# Designing a nanobody against an antirestriction protein

A methionine on a helix sits at the center of this site on the antirestriction protein from Hyphomonadaceae. Alanine and leucine side chains extend the nonpolar surface beside it, with charged and polar residues around them.

Target sequence: MSTDIITARLIPLSEREGFLPKHAGGTFIRYEMLTYALMDNACESYGGGLWRFYELSNGGFFMAPDIEETLDLVWPDNFFEGSMSAEAAGIGISLMAQSQMAFIADSQRFSESFHKLRDYALDHTEAGVIFRFID

Starting nanobody (VHH): QVQLVESGGGLVQAGGSLRLSCAASGYTNFDYPAGWFRQAPGKEREGVAAMLSKTGRILYADSVKGRFTISRDKGKNTVYLQMDSLKPEDTATYYCAAVQRDEPTTLKFQWGQGTQVTVSS

Here is the predicted structure of the unmutated complex.
Amino acid sequence: MSTDIITARLIPLSEREGFLPKHAGGTFIRYEMLTYALMDNACESYGGGLWRFYELSNGGFFMAPDIEETLDLVWPDNFFEGSMSAEAAGIGISLMAQSQMAFIADSQRFSESFHKLRDYALDHTEAGVIFRFID
Amino acid sequence: QVQLVESGGGLVQAGGSLRLSCAASGYTNFDYPAGWFRQAPGKEREGVAAMLSKTGRILYADSVKGRFTISRDKGKNTVYLQMDSLKPEDTATYYCAAVQRDEPTTLKFQWGQGTQVTVSS
């Protein structure tokens, strides 16, 4: 019996320049602008900084702040207020960004990446808080 | 309500330079991501350069790296695009854009009206 475990690989610095063009295509600048704006909107204490990029074994991807502390997120449209790791916040923000990009830019590309990332997030240790955040 | 106004476009020979300006009227804060996009006739609008956050992280499209420079003047709420070594392929309408909070809590790309850049060979 093969397993269908979806794994995430942290993208090394040598591969970062090509990463978002690969996954977001010609819309990669718009995607990155949206992702950072969503994070800034969700987390009042977020002050910027470096992000980690992750590629999933099923072809999905996400980005997460390179922060060790838990983050407090608020999203009033979803009636959400809660705390999660920076990785979980990154997954949630990436799901929101990919959902919006599917609507406003490249529907097929971002619908596919959204579903692949959602499949990974379902088995994440913080899945409950992630899915409450994006709901 | 934020309005973005571009200026500095025009006609220039290949190899020449132009500097575009994007001024925010009202009280916009360029702490959210802001950048430059362009659209040639019959093509989709594409990102050219962006300043992403409070840290000043900057992105460029591969086609403009080393030729274009984005910058901002914090005191004037103005974002600039210095365009050097211009090519006919750079001919397009250039738009300033910023991500802004839209009530009741959505985020939205706010676009300027655009400024034409034409590069003759």
């Amino acid at each position: 019996m093969s397993t269908d475990i979806i794994t995430a690989r942290l993208i090394p610095l040598s591969e970062r320049e090509g990463f978002l063009p690969k996954h977001a295509g010609g819309t990669f600048i718009r995607y990155e602008m949206l992702t950072y704006a969503l994070m800034d909107n969700a987390c009042e204490s977020y002050g910027g900084g470096l992000w980690r990029f992750y590629e999933l074994s099923n072809g999905g991807f996400f980005m997460a702040p390179d922060i060790e502390e838990t983050l407090d997120l608020v999203w009033p449209d979803n009636f959400f207020e809660g705390s999660m790791s920076a990785e979980a916040a990154g997954i949630g923000i990436s799901l929101m960004a990919q959902s919006q990009m599917a609507f406003i830019a490249d529907s097929q590309r971002f619908s596919e990446s959204f579903h692949k990332l959602r499949d990974y997030a379902l088995d994440h240790t913080e899945a409950g808080v992630i899915f409450r955040f994006i709901d | 309500q934020v309005q973005l106004v571009e200026s500095g476009g025009g006609l220039v020979q290949a190899g020449g330079s132009l500097r575009l300006s994007c001024a925010a009227s009202g009280y916009t804060n360029f702490d959210y991501p802001a950048g430059w996009f362009r659209q040639a006739p019959g093509k989709e609008r594409e990102g050219v350069a962006a300043m992403l956050s409070k840290t000043g992280r900057i992105l460029y499209a591969d086609s403009v790296k080393g030729r274009f420079t984005i910058s901002r003047d914090k005191g004037k709420n103005t974002v600039y695009l210095q365009m050097d070594s211009l090519k006919p392929e750079d001919t397009a309408t250039y738009y300033c854009a910023a991500v802004q909070r839209d009530e009741p809590t959505t985020l939205k790309f706010q676009w300027g009206q655009g400024t034409q850049v034409t590069v003759s060979s």

Structures and binding outcomes alike come from a computer model, not from measurement. Numbering runs sequentially along each chain, without an antibody scheme, and every edit is to the binder.

At the start, binder P33, F37, A50, L52, V99 and F109 surround that methionine, target M33. Binder K54, R57 and K65 form salt bridges with target D40, E32 and E17, respectively. Each candidate is made from, and compared with, the best design so far.

1. How does predicted binding shift, if at all, with P33→G, R57→K and L107→I? Prediction: It hardly shifts. Glycine gives up most of proline's contact with target M33 and A37, lysine keeps the salt bridge to target E32, and isoleucine in CDR3 adds target L34. Losses and gains may cancel, and the starting design stays.

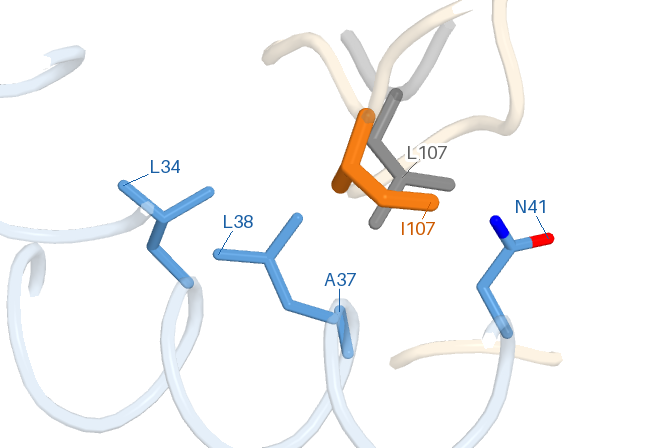
L107→I, with the old side chain in gray, the new one in orange, and target L34, A37, L38 and N41 in blue. Throughout, dashed lines are the polar contacts of just the one model drawn; the discussion ignores those that don't recur across predictions.

2. Do K54→T, R101→Y and L107→Y help or hurt? Prediction: They hurt badly. Threonine in CDR2 loses the salt bridge to target D40 and the hydrogen bond to the target Y46 backbone. Binder Y101 rests against target N41 without arginine's hydrogen bond. Binder Y107 bonds to N41 and reaches target W75, apparently too little to compensate.

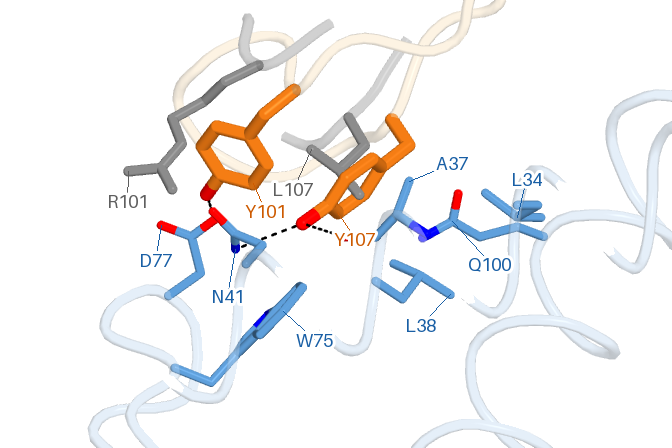
L107→Y and R101→Y, with target L34, A37, L38, N41 and W75.

3. Is modelled binding worse or better with G35→L and A97→L? Prediction: Far worse. Both original residues are tiny and only graze target M33. Leucines may crowd this space, but the model cannot place the binder reliably, so there are no new contacts to check.

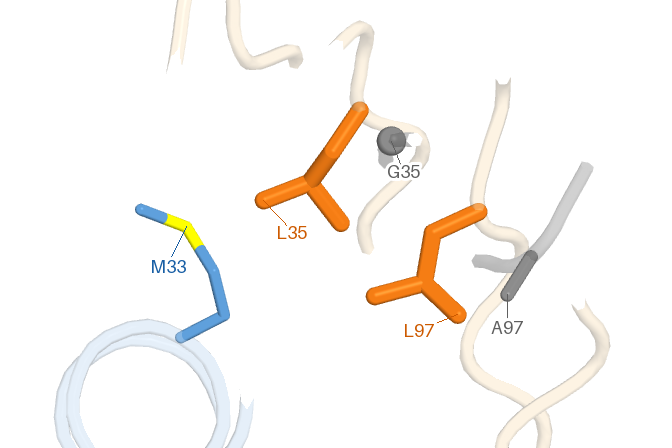
G35→L and A97→L, with target M33.

4. Which way does predicted binding shift with Y32→K, L59→H and F109→Y? Prediction: Sharply downward. Lysine gains a salt bridge to target D40 but leaves A37, and histidine hydrogen-bonds to target E32 but leaves I29. Tyrosine bonds to the target R30 backbone while losing M33 and L34. The new polar links seem a poor exchange for nonpolar contact.

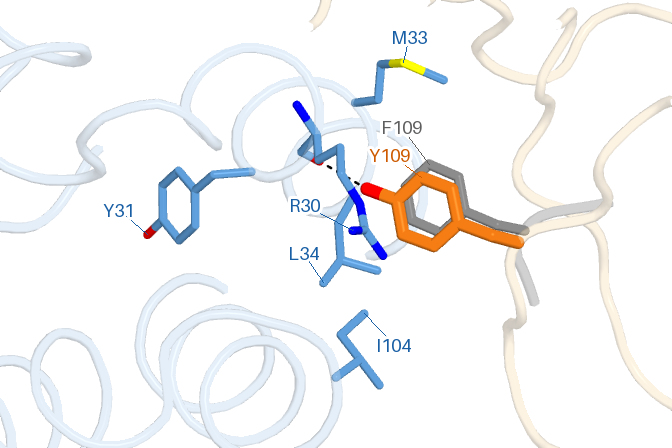
F109→Y, with target R30, M33, L34 and I104.

5. Do F30→R and L52→I help or hurt? Prediction: They help, and both are carried forward. Binder position 30, in CDR1, has no lasting target contact before or after. Isoleucine in CDR2 stays against target M33 and Y36 but leaves E32, while binder K54 gains a backbone-to-backbone hydrogen bond with target G49. CDR2 may sit more comfortably, though neither edit can be credited alone.

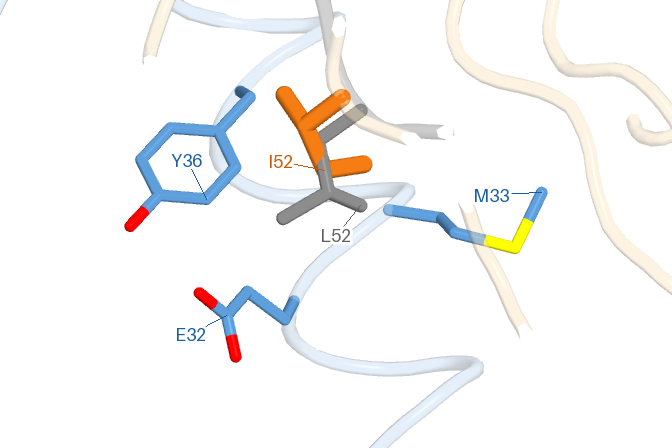
L52→I, with target E32, M33 and Y36.

6. Is expected binding worse or better with V99→L and R101→M? Prediction: Worse. Here leucine keeps target M33 but loses A37, and methionine touches target N41 without arginine's hydrogen bond. Binder L107 also parts from target N41, and binder F109 from target L34, suggesting a looser fit along CDR3.

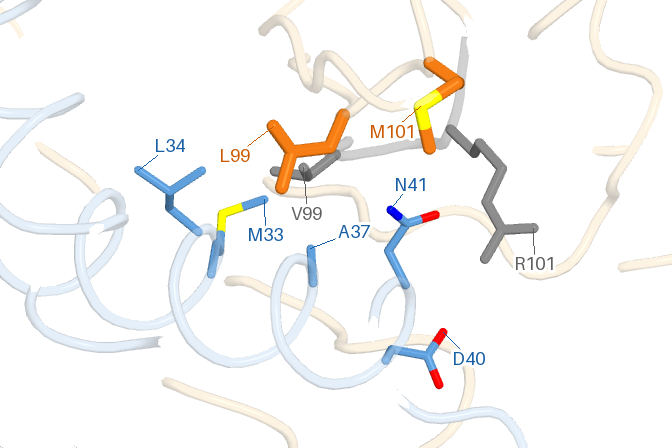
V99→L and R101→M, with target M33, A37 and N41.

7. How does computed binding shift with A50→F and L107→I? Prediction: Steeply downward, with no dependable bound structure. Binder A50 lies directly against target M33, where a ring may not fit. Since candidate 1 tolerates L107→I, the phenylalanine is the likelier cause, although it is not tested alone.

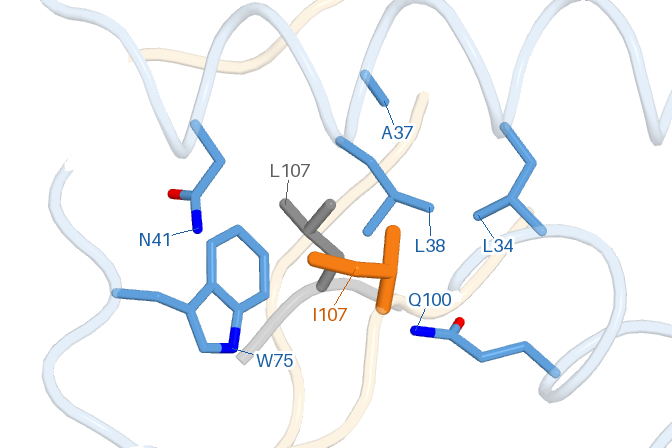
L107→I, with target L34, A37, L38 and N41.

8. Do P33→L and F109→W help or hurt? Prediction: They hurt. Leucine adds target Y36 to proline's contacts. Tryptophan keeps target R30 and M33 but loses L34 and I104, perhaps because its larger ring cannot settle where phenylalanine does.

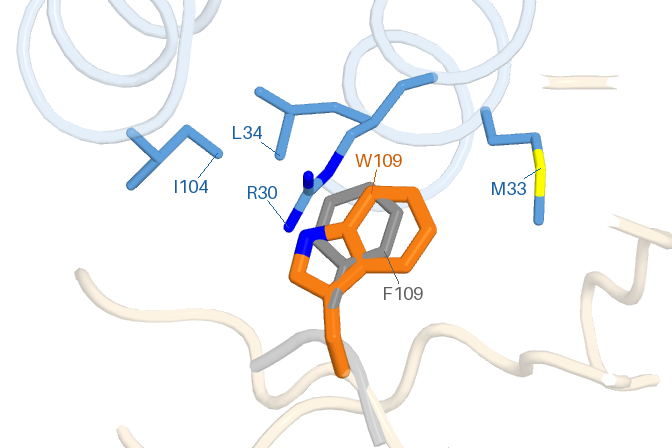
F109→W, with target R30, M33, L34 and I104.

9. Is predicted binding worse or better with P33→L, L59→M and V99→Q? Prediction: Much worse. Each edited position keeps its target neighbors, though binder I52 loses target M33, so the contacts explain little. One possible cost is burying glutamine's polar amide against nonpolar target M33 and A37.

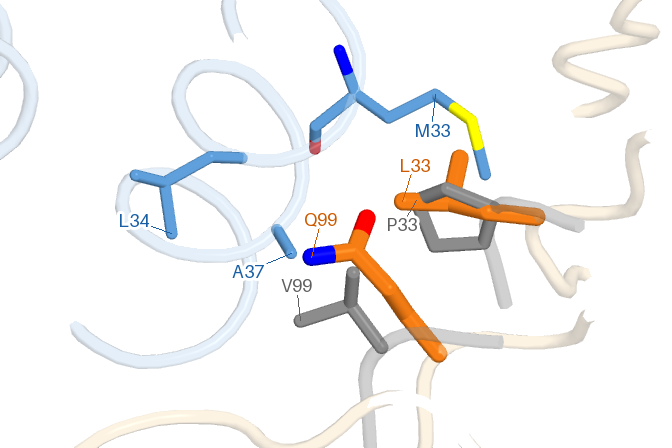
V99→Q and P33→L, with target M33, L34 and A37.

10. Does modelled binding shift with I52→V and V99→T? Prediction: It shifts far downward. The shorter valine still meets target M33 and Y36, but threonine loses M33, and binder P33 loses target A37. Threonine resembles valine in shape but carries a hydroxyl, so together the edits plausibly thin the nonpolar cover over the helix.

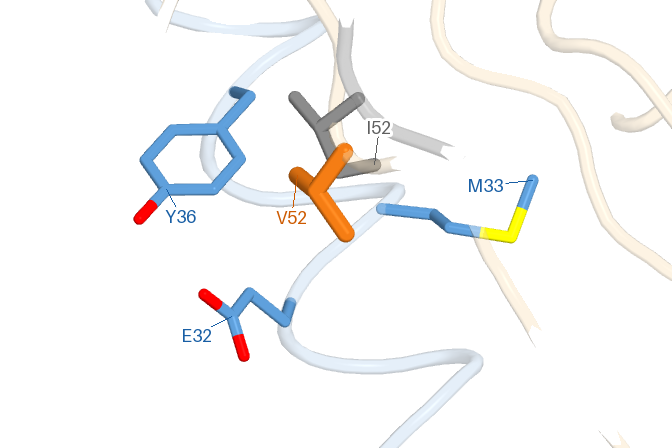
I52→V, with target E32, M33 and Y36.

11. Do T55→S, R57→Q and L107→N help or hurt? Prediction: They hurt greatly. Serine only brushes target Y36, where threonine rests against it. Glutamine hydrogen-bonds to that tyrosine but forfeits the salt bridge to target E32. Asparagine bonds to target N41 and leaves L38. Neutral hydrogen bonds appear not to replace the lost charge pairing and hydrophobic contact.

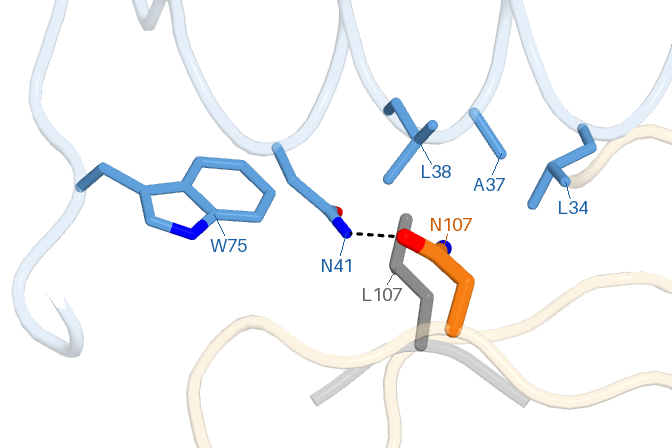
L107→N, with target A37, L38 and N41.

12. Is computed binding worse or better with L107→Y and F109→Y? Prediction: Far worse. Binder Y107 loses target L38, and binder Y109 loses target L34 while bonding to the R30 backbone. These target leucines probably suit purely nonpolar partners better than rings tipped with hydroxyls.

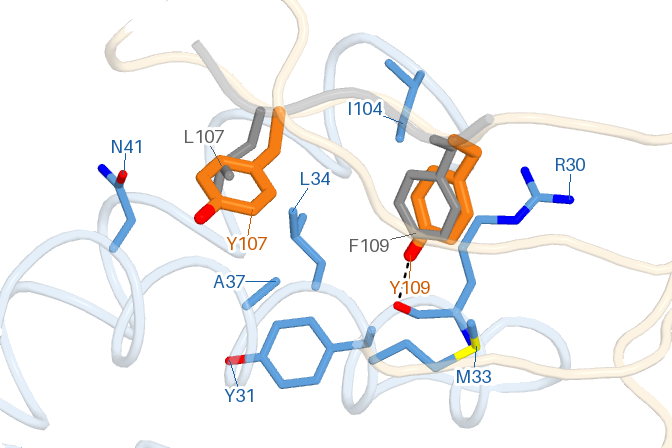
L107→Y and F109→Y, with target R30, M33, L34, A37, N41 and I104.

13. How does predicted binding shift with A97→F and F109→G? Prediction: Strongly downward. The new ring reaches target R30 and M33, but glycine abandons the patch formed by those residues with L34 and I104. Binder K54 also loses its bond to the target Y46 backbone. A ring at binder position 97 seems no substitute for one at 109.

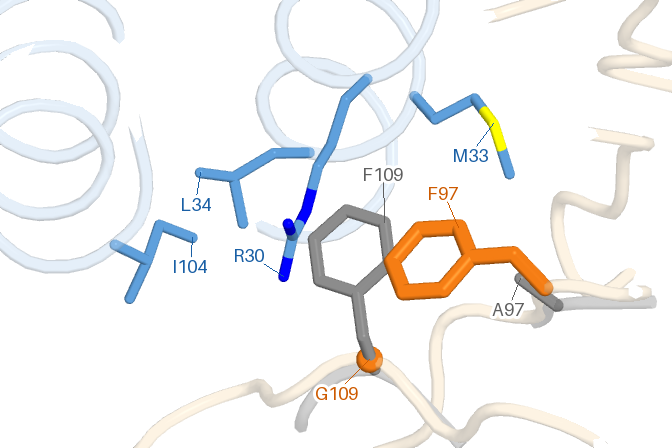
F109→G and A97→F, with target R30, M33, L34 and I104.

14. Do K54→N, L107→H and F109→L help or hurt? Prediction: They hurt severely. Asparagine makes a backbone bond with target G48 but loses lysine's links to D40, Y46 and G49. Histidine trades target A37 for W75 and a hydrogen bond to N41, while leucine retains only target R30. The binder's own R30 picks up a salt bridge to target D40, apparently not enough to offset the losses.

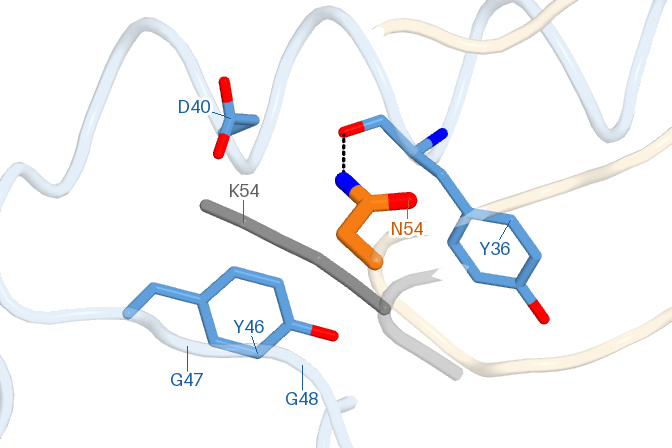
K54→N, with target D40, Y46, G47 and G48.

15. Is expected binding worse or better with A34→V and F109→Q? Prediction: Worse. Valine in CDR1, like alanine, only skims target M33. Glutamine hydrogen-bonds to target R30 but leaves M33, L34 and I104, and uncovering that nonpolar patch is the likelier cost.

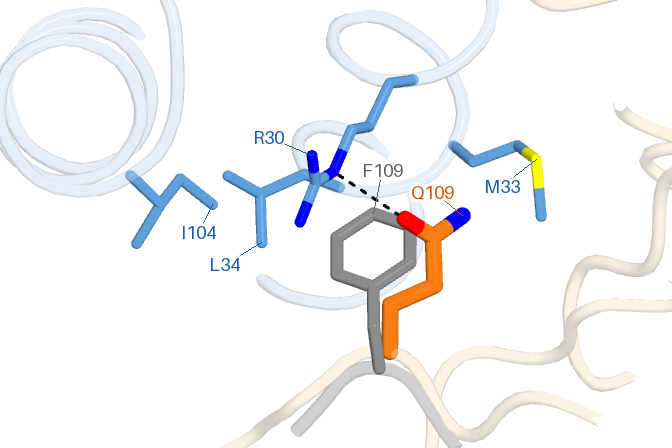
F109→Q, with target R30, M33, L34 and I104.

16. Which way does modelled binding shift with P33→I and K54→T? Prediction: Downward. Isoleucine adds target Y36, and threonine's backbone bonds to target G48 and G49. However, the salt bridge to target D40 and the bond to Y46 disappear, again suggesting that lysine's reach and charge matter.

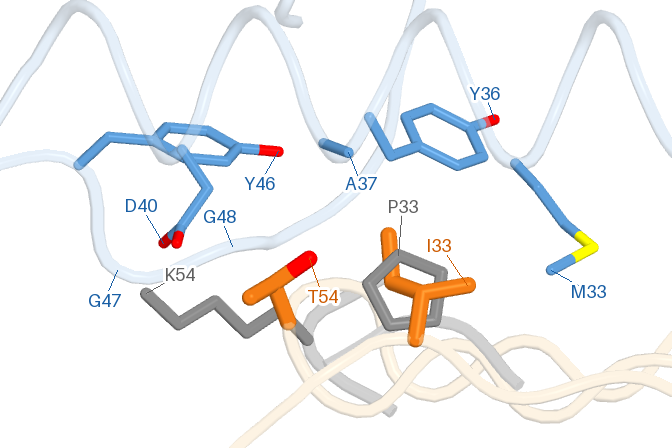
K54→T and P33→I, with target M33, Y36, D40, Y46 and G48.

17. Do P33→G, A34→V and V99→L help or hurt? Prediction: They help, and all three are carried forward. Glycine and valine scarcely reach target M33, but leucine now spans target M33, L34 and A37. Binder Y32 settles against target A37 and D40 and hydrogen-bonds to N41, although binder F37, K54 and T55 each give up some contact. Each edit has appeared before, with other partners and no gain. Removing proline may make room for leucine, which would explain the contrast with candidate 6.

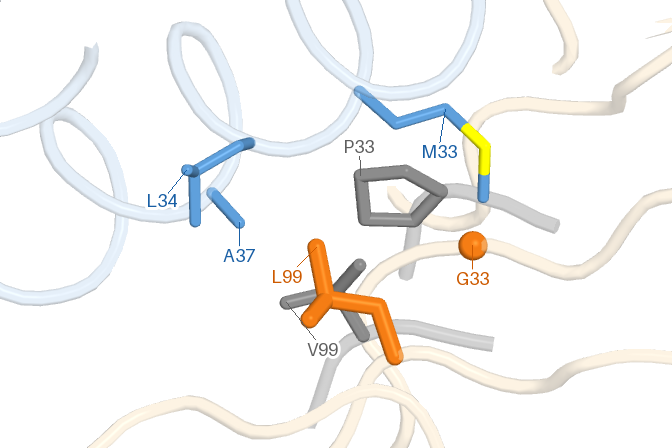
V99→L and P33→G, with target M33, L34 and A37.

18. Is predicted binding worse or better with Y32→D and L59→R? Prediction: Much worse. Aspartate loses tyrosine's contacts with target A37 and N41 and puts a negative charge near target D40, which probably repels it. Arginine gains a salt bridge with target E32 but gives up nonpolar contact with I29.

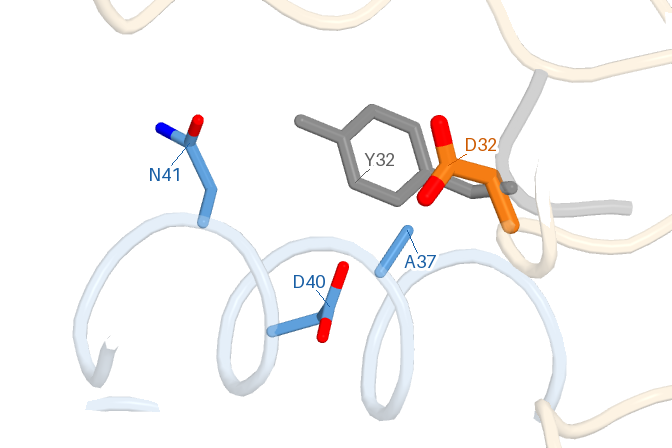
Y32→D, with target A37, D40 and N41.

The best design overall is candidate 17, carrying F30→R, P33→G, A34→V, L52→I and V99→L. It is predicted to bind far better than the start, and its interface is modelled with confidence.

Final sequence: QVQLVESGGGLVQAGGSLRLSCAASGYTNRDYGVGWFRQAPGKEREGVAAMISKTGRILYADSVKGRFTISRDKGKNTVYLQMDSLKPEDTATYYCAALQRDEPTTLKFQWGQGTQVTVSS

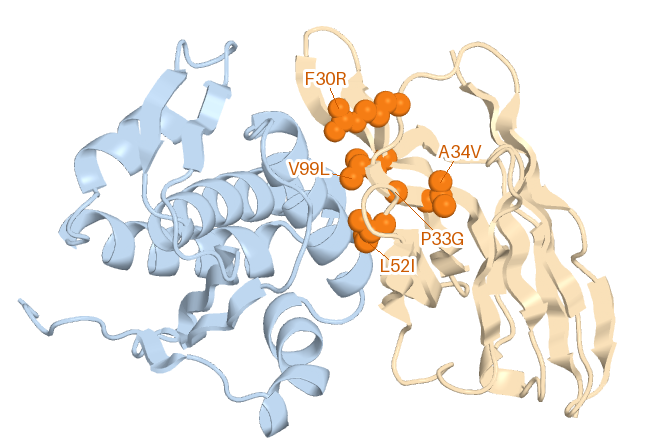
The final complex, with the target in pale blue, the binder in pale orange, and side chains that differ from the start as orange spheres.

What does this target want from a binder? Because the edits come in groups, each position's preference is an inference. The predictions favor a close nonpolar fit over target M33, L34, A37 and L38. The binder supplies it with small A50, aliphatic I52 and L107, aromatic F109, and L99 accompanied by G33 and V34. Every candidate that replaces F109 fares worse.

Around that core, the predictions favor long, positive side chains at binder positions 54 and 57, facing target D40 and E32. They also favor keeping binder Y32 against target A37 and N41, and binder L59 against target I29. They disfavor bulk at binder positions 35, 50 and 97, negative charge near target D40, and polar side chains at binder positions 99, 107 and 109, even when these add a hydrogen bond.